# Nanobody variants against an actinomycete nucleotidyltransferase

The starting design is a 115-residue nanobody that sits against a mostly helical surface of a nucleotidyltransferase from Actinomycetes. All structures and binding effects here come from computation, not measurement.

Target: MSTPPPTGLNPDGTIAREGSITHVPPAFAPLIQALRTHLPHTFGPRLHSAYLYGSIPRGTATPTVSDLDALALLRTPPTHEDHAQATTLMTELNAAFPAIDGGDILLEHTDQLLRPLTAQDGGFFVACLCTPLTGPDLATHLPGYRPTTLLARQTNGDLHRVLPRWHHALDRDRTDTDLTGLARRIGRRLVRTGFTLTMPTWGGWTSDLRLATDLFTHYHPEQADLMHLALRTATHPSPDPAPLHHLLNDLAPWLETTYTATHGRKTTP

Starting binder: QLQLVESGGGLVQAGGSMRLSCAASRNIVDFDLGWHRQAPGKQRELVAKIVDTYPEYADSVKGRFTISRDNTKNTVYLQMNSLKVEDTAVYYCAARKEWVPFARWGQGTQVTVSS

The predicted pose of the binder on its target:
Amino acid sequence: MSTPPPTGLNPDGTIAREGSITHVPPAFAPLIQALRTHLPHTFGPRLHSAYLYGSIPRGTATPTVSDLDALALLRTPPTHEDHAQATTLMTELNAAFPAIDGGDILLEHTDQLLRPLTAQDGGFFVACLCTPLTGPDLATHLPGYRPTTLLARQTNGDLHRVLPRWHHALDRDRTDTDLTGLARRIGRRLVRTGFTLTMPTWGGWTSDLRLATDLFTHYHPEQADLMHLALRTATHPSPDPAPLHHLLNDLAPWLETTYTATHGRKTTP
Amino acid sequence: QLQLVESGGGLVQAGGSMRLSCAASRNIVDFDLGWHRQAPGKQRELVAKIVDTYPEYADSVKGRFTISRDNTKNTVYLQMNSLKVEDTAVYYCAARKEWVPFARWGQGTQVTVSS
């Protein structure tokens, strides 16, 4: 069976931005318009730009269940008062729009995104994973991102640090809620890392966990059963530790070794 | 909106101990948590972080500081022992969701270590 053709790119080969205002489900449109109005009112000239991320701009949000995920970039470092104003606004939006069940308005300084050491992490997030809402788009000052070994290394090349943390967490007495949360995180991280292992060879981008799993299994059929277990663990997590032991003992060590050999390890400042 | 409120700072003699707390306004199970500090004229630096239950420390505080979390109280702690004058700083609580490269920050609490 042939590998699916690469997707997730602009015509020039850069990674296409996920999400769009045109994908916002109708139940959320009044909230988005309110946010577009209130952010400039709240932060005035200090607001550079604002973005949505997560399920709303992807078109997968569910009314009454999904959060509002928003980022506002300020021209100066956010102050305590700025965070308090963001909290007040979020509280008012949650009260006015029952389509959401909470959310966050994150604040960040534009200069943090323009520093070279953050370009393959925070810059990538803004340029490719965020949907512009208002103001000038900071992505015009960021690199064009491509599905490269560098991007793979800097987004997921730290599994060697993460794996001992997961072993430590699993070796402790945990509540069912804690185990379910751990399972979700382990499953999601393994699927994403499996995808970015294959990403430069496939030549595209996706954040969809099922497509990510399918692509991985095309390139690594010998690990297909364990990666499908990771997908199920991510999408239907449970407090049962048995799947986590299989993932941590069998899939994760192979993935860490192979990732490091293929892409190298994430460099940190 | 996740809010973080630090408490427990103040004045302490060198060699003494102090415990900082950071209360979160909602469930923190899915967050990586940490403490940073900023001394006058210096850059903010990571002191400790706890990813799930796994702690990591800056070299300058290893063996003296302990980070912990209590998810039932939505609180993260920093136990600081054998305090030195160079530990004097404003200490900030931070929370970050996996795959979102931006942290939420508290307003900070002052720790002053006198000799």
């Amino acid at each position: 069976m042939s590998t699916p053709p690469p997707t997730g790119l602009n015509p020039d080969g850069t990674i296409a931005r996920e999400g769009s205002i045109t994908h916002v489900p109708p139940a959320f449109a009044p909230l988005i318009q309110a946010l577009r109005t209130h952010l400039p009112h709240t932060f005035g000239p200090r607001l550079h730009s604002a973005y949505l991320y997560g399920s709303i701009p992807r078109g997968t949000a569910t009314p009454t269940v999904s959060d509002l995920d928003a980022l506002a970039l300020l021209r100066t470092p956010p102050t305590h008062e700025d965070h308090a104003q963001a909290t007040t606004l979020m509280t008012e939006l949650n009260a006015a729009f029952p389509a959401i069940d909470g959310g966050d308005i994150l604040l960040e300084h534009t200069d943090q995104l323009l520093r070279p050491l953050t370009a393959q992490d925070g810059g990538f997030f803004v340029a490719c994973l965020c949907t512009p809402l208002t103001g000038p788009d900071l992505a015009t000052h960021l690199p064009g991102y491509r599905p490269t070994t560098l991007l793979a290394r800097q987004t997921n090349g730290d599994l060697h640090r993460v794996l001992p943390r997961w072993h430590h967490a699993l070796d402790r007495d945990r509540t069912d809620t804690d185990l379910t949360g751990l399972a979700r995180r382990i499953g999601r991280r393994l699927v994403r890392t499996g995808f970015t292992l294959t990403m430069p060879t496939w030549g595209g981008w996706t954040s969809d966990l099922r497509l990510a799993t399918d692509l991985f299994t095309h390139y690594h059929p010998e690990q297909a059963d364990l990666m499908h277990l990771a997908l199920r663990t991510a999408t239907h997590p449970s407090p049962d530790p048995a799947p986590l032991h299989h993932l941590l003992n069998d899939l994760a060590p192979w993935l860490e070794t192979t990732y490091t050999a293929t892409h190298g390890r994430k460099t940190t400042p | 909106q996740l809010q973080l409120v630090e408490s427990g700072g103040g004045l302490v003699q060198a060699g003494g101990s102090m415990r900082l707390s950071c209360a979160a306004s909602r469930n923190i199970v899915d967050f990586d948590l940490g403490w940073h500090r900023q001394a006058p004229g210096k850059q903010r630096e990571l002191v400790a972080k706890i990813v799930d239950t796994y702690p990591e420390y800056a070299d300058s505080v290893k063996g003296r500081f302990t980070i912990s979390r209590d998810n039932t109280k939505n609180t993260v702690y920093l136990q600081m022992n054998s305090l030195k004058v160079e530990d004097t700083a404003v200490y900030y609580c931070a929370a970050r969701k996996e795959w979102v490269p931006f942290a939420r920050w508290g307003q900070g609490t002052q720790v002053t270590v006198s000799s």

Numbering is sequential along each chain and follows no antibody scheme. The binder's N-terminus hydrogen-bonds to the target strand running from Gly103 to Ile105. CDR1 and CDR2 face arginine-rich helices, while CDR3 lies on a largely hydrophobic patch around target Phe125. Each trial modifies the template, meaning the best design so far, and is compared with it.

## CDR3 and CDR2

Trial 1 is Pro101Leu, in CDR3. The predicted verdict is greatly reduced binding. Pro101 rests against target Asp121, Gly122 and Phe125, whereas the leucine variant cannot be placed reliably. Proline's compact ring may set the loop's shape.

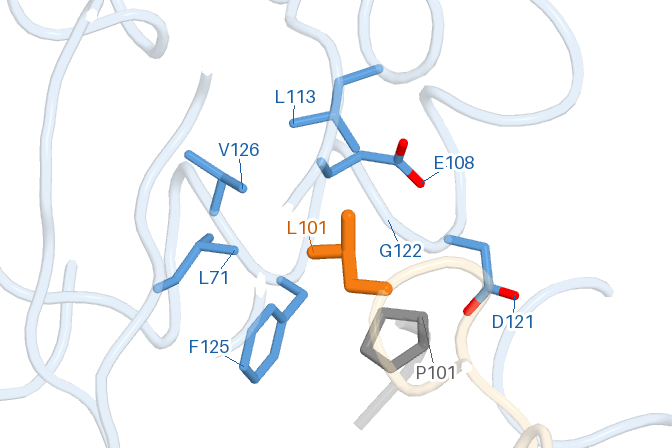
Pro101Leu near target Asp121, Gly122 and Phe125, with the old side chain gray, the new one orange and target residues blue. Dashes in these pictures mark polar contacts in a single prediction; the discussion ignores those that don't recur across predictions.

Trial 2 is Val51Ser + Phe102Tyr. The modelled complex is likely looser than the template's. Serine keeps valine's CDR2 contact with target Arg165, and tyrosine keeps the CDR3 ring against target Leu71, Glu108, Leu113 and Phe125. Both changes add a hydroxyl at a packed surface, but this trial cannot separate their effects.

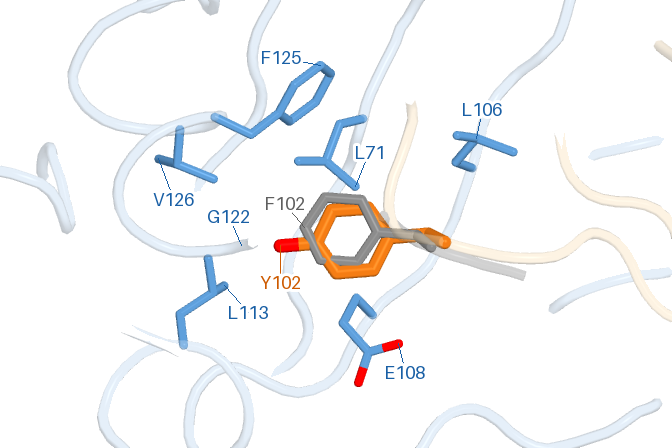
Phe102Tyr among target Leu71, Glu108, Leu113 and Phe125.

In trial 3, the Tyr54Gln + Glu98Asp variant shows much poorer predicted binding. Tyr54 lies along target Pro164, Arg165 and His168, while glutamine finds no lasting partner. Glu98 only grazes target Arg185 and Arg189; aspartate forms salt bridges with Arg165 and Arg189. The binder also shifts, and its Gln1 loses some packing. The new charge pairs apparently cannot offset these losses.

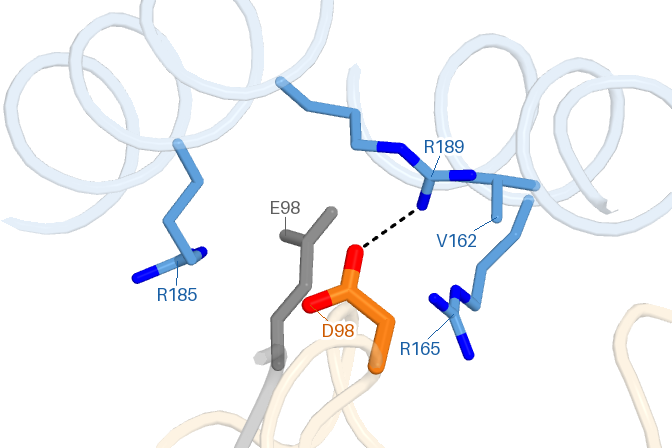
Glu98Asp with target Arg165, Arg185 and Arg189.

## CDR1 and CDR3

Trial 4 is Asp30Leu, in CDR1. In this model, it appears to leave the binder worse at binding the target. A salt bridge with target Arg184 gives way to a hydrogen bond from the binder's backbone to target Arg185. Leucine is probably a poor match for these positive neighbours.

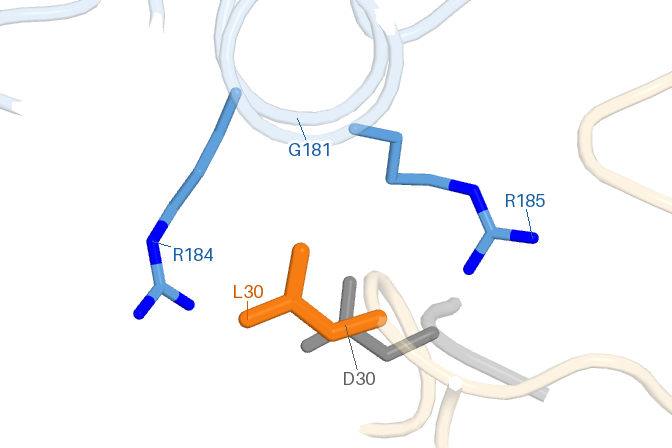
Asp30Leu beside target Gly181, Arg184 and Arg185.

Trial 5 is Phe102Tyr alone. Predicted affinity: a decline from the template. The ring keeps its packing partners and adds a hydrogen bond to the backbone of target Gly122. Stripping water from the hydroxyl may cost more than that bond returns.

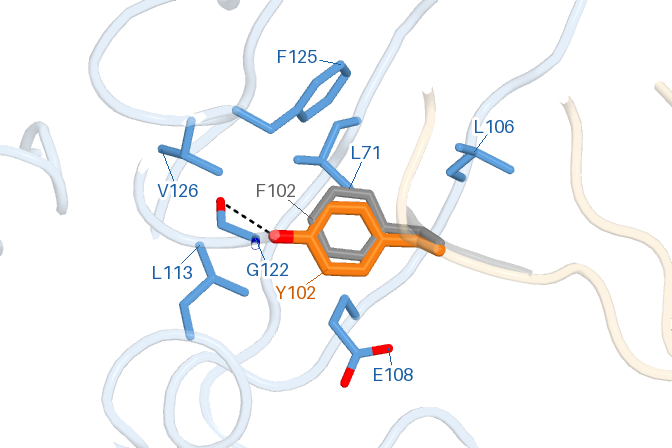
Phe102Tyr with target Leu71, Leu113, Gly122 and Phe125.

With Trp99Asp, trial 6, the binder may well bind more avidly, according to the model. Tryptophan leans on target Arg192, whereas aspartate forms a salt bridge with it, although binder Asp52 loses its pairing with target Arg185. A small acid plausibly suits this charged spot better than a bulky ring. This CDR3 change enters the template.

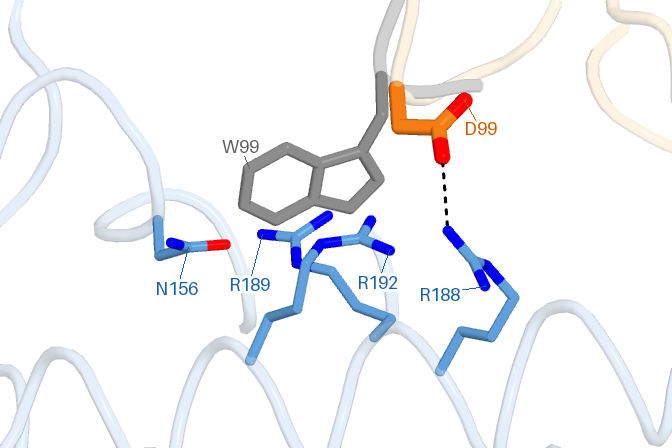
Trp99Asp near target Arg188, Arg189 and Arg192.

Trial 7 is Val100Phe + Arg104Val, both in CDR3. The computed verdict is sharply reduced binding. Phenylalanine extends valine's contact with target Tyr53 to Leu106 and Phe125. However, binder position 104 gives up its salt bridge with target Asp104 and most of its packing on Leu106, and binder Thr53 loses its hydrogen bond to target His168. These losses may outweigh the added packing.

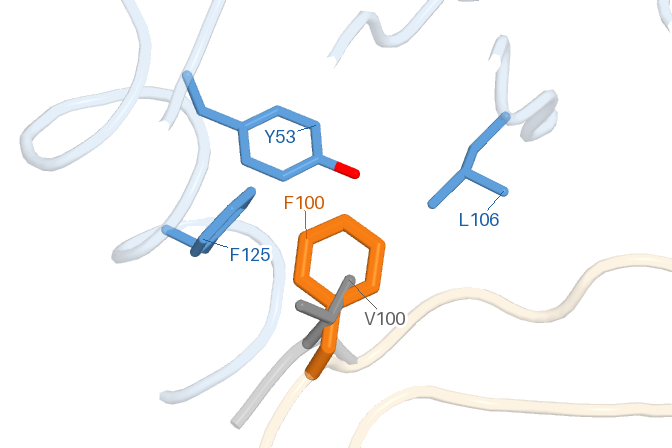
Val100Phe against target Tyr53, Leu106 and Phe125.

Trial 8 is Asp30Trp. The complex is predicted to be looser than the template's. Asp30 only brushes target Arg185 in this template, while tryptophan lies against target Gly181 and Arg184, so contacts alone do not explain the decline. As with leucine, losing a negative charge near arginines may be the cost.

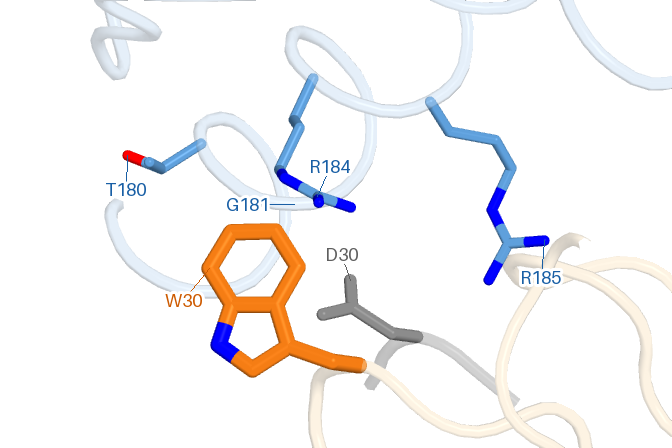
Asp30Trp beside target Gly181, Arg184 and Arg185.

## The helix facing CDR2 and the patch beneath CDR3

In trial 9, the Thr53Gln + Val100Tyr variant shows far poorer computed binding. Thr53 hydrogen-bonds to target His168 and rests on Arg172, but the longer glutamine only skims that helix. Tyrosine keeps valine's contact with target Tyr53 and adds Phe125, while binder Pro101 loses touch with target Asp121. Either change could be responsible.

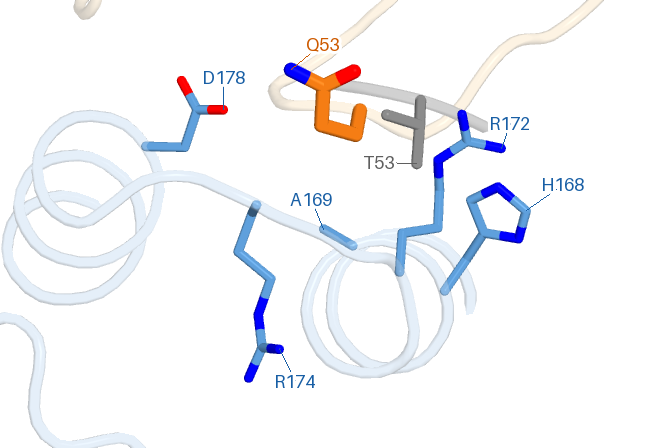
Thr53Gln near target His168, Ala169 and Arg172.

Trial 10 is Pro101Val. In this model, it appears to leave the binder much worse at binding. Valine retains target Asp121 and Phe125 but loses Gly122. Together with the leucine result, this suggests that hydrophobicity cannot replace proline's shape and backbone restraint.

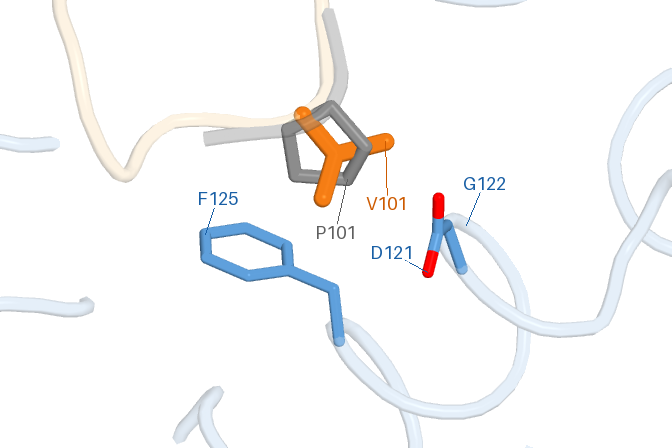
Pro101Val with target Asp121, Gly122 and Phe125.

Trial 11 is Asp52Leu, in CDR2. Predicted affinity: an improvement over the template. A salt bridge with target Arg174 is exchanged for packing against target Trp166, Ala169, Leu182 and Arg185. Binder Thr53 also gains a hydrogen bond to the backbone of target Ala169. Despite the surrounding arginines, this niche is largely nonpolar and probably suits an uncharged residue. Leu52 is carried forward.

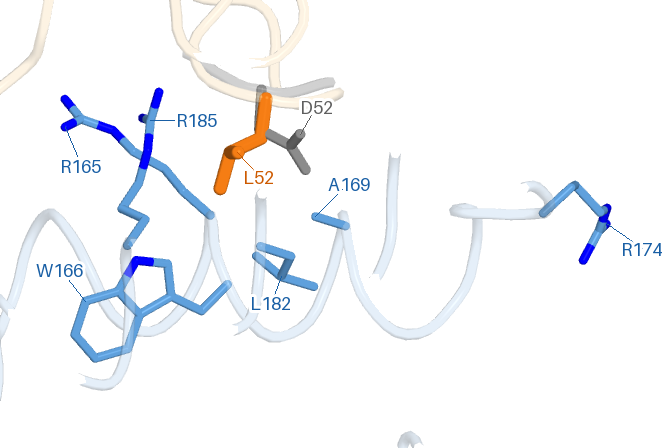
Asp52Leu among target Trp166, Ala169, Arg174, Leu182 and Arg185.

With Asp99Gly + Val100Ile, trial 12, the binder is expected to bind much as before. Glycine gives up salt bridges with target Arg188 and Arg192, while isoleucine keeps valine's contacts with target Tyr53 and Phe125. The earlier gain at position 99 may therefore owe something to removing tryptophan. Alternatively, isoleucine or a new salt bridge from binder Glu98 to target Arg185 may compensate.

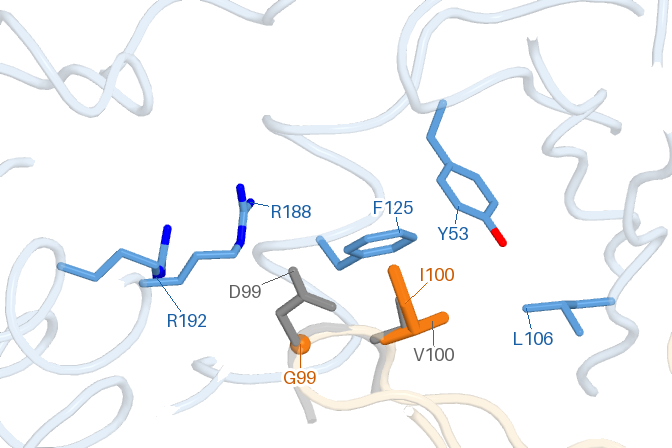
Asp99Gly + Val100Ile with target Tyr53, Phe125, Arg188 and Arg192.

Trial 13 is Leu52Gln. The predicted verdict is essentially unchanged binding, and the template keeps leucine. Of leucine's target partners, glutamine retains only Arg185, which also gains a salt bridge from binder Glu98. Since both neutral residues serve, shedding aspartate's charge may matter more here than filling the niche.

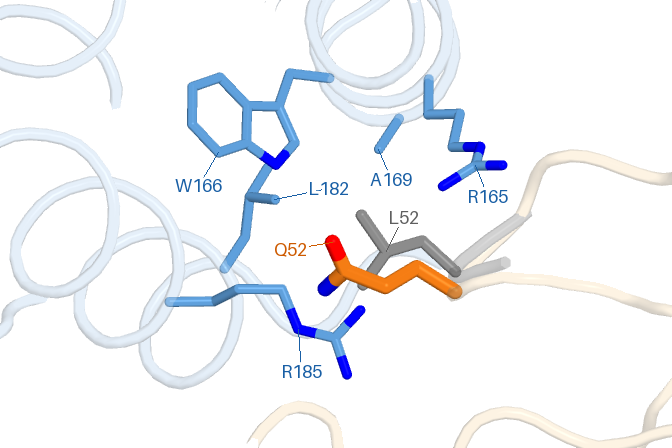
Leu52Gln near target Trp166, Ala169, Leu182 and Arg185.

Trial 14 is Tyr54Trp + Arg104Asn. The modelled complex is likely tighter than the template's. Tryptophan covers target Pro164, Arg165 and His168, as tyrosine does, but with a broader ring system. Asparagine replaces arginine's salt bridge to target Asp104 with a hydrogen bond and no longer rests on target Leu106. Neither change can be credited alone, and both join the template.

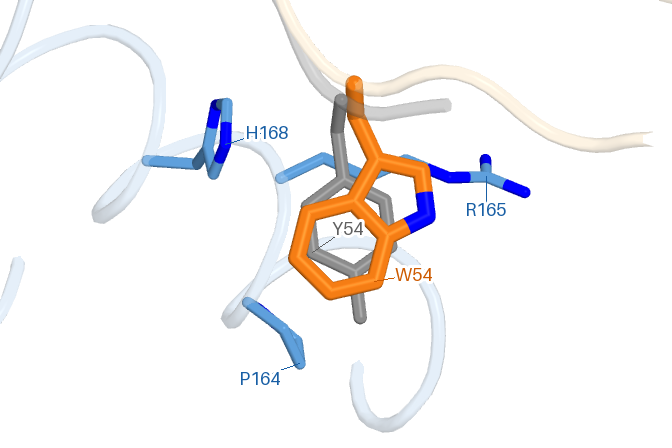
Tyr54Trp against target Pro164, Arg165 and His168.

In trial 15, the Phe102Trp variant shows far poorer predicted binding. Phenylalanine nestles among target Leu71, Leu106, Glu108, Leu113 and Phe125. Tryptophan ends up outside that pocket, just grazing target His83, which suggests that it is too large to fit.

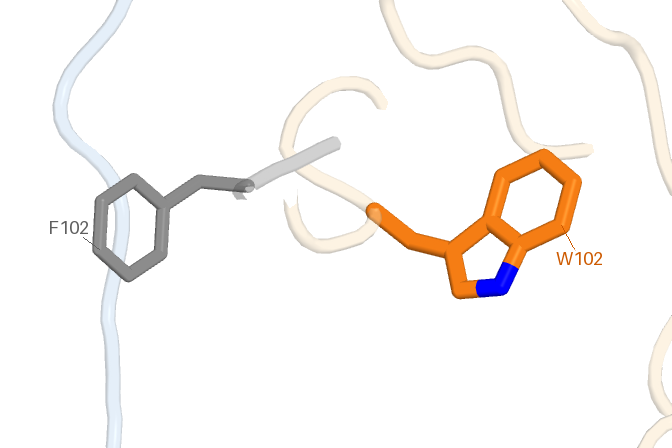
Phe102Trp, with the earlier binder laid onto the variant's pose.

## The whole interface

The best design carries Asp52Leu + Tyr54Trp + Trp99Asp + Arg104Asn and is predicted to bind far better than the starting design.

Final binder: QLQLVESGGGLVQAGGSMRLSCAASRNIVDFDLGWHRQAPGKQRELVAKIVLTWPEYADSVKGRFTISRDNTKNTVYLQMNSLKVEDTAVYYCAARKEDVPFANWGQGTQVTVSS

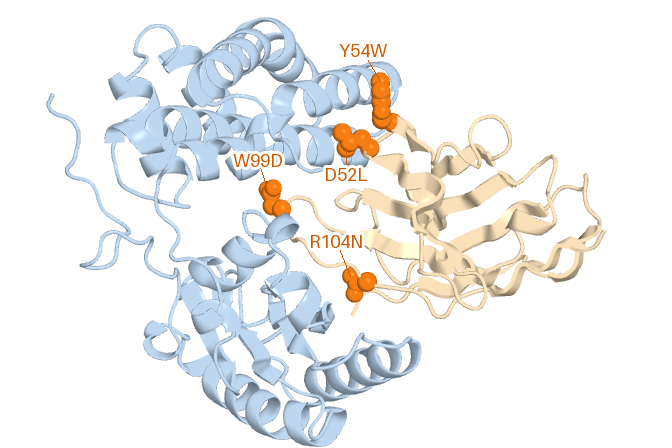
The final complex, with the target pale blue, the binder pale orange and side chains that differ from the start as orange spheres.

On the patch around target Phe125, the predictions favor proline at binder position 101 and phenylalanine at 102. Along the helix bearing target Arg165 and His168, they favor an uncharged leucine or glutamine at binder position 52. Near the target's other arginines, they favor aspartate at binder position 30 and a small residue at 99, although Asp99's salt bridges do not persist in the final model.

Evidence from paired changes is less certain. It points to threonine at binder position 53, an aromatic ring at 54, valine or isoleucine at 100, and a side chain at 104 that can donate a hydrogen bond to target Asp104.

The predictions argue against replacing the binder's Pro101, adding a hydroxyl or bulk to Phe102, or placing large hydrophobic residues at 30 or 99. They also caution against reading every nearby arginine as a call for an acid, or every added contact as a gain.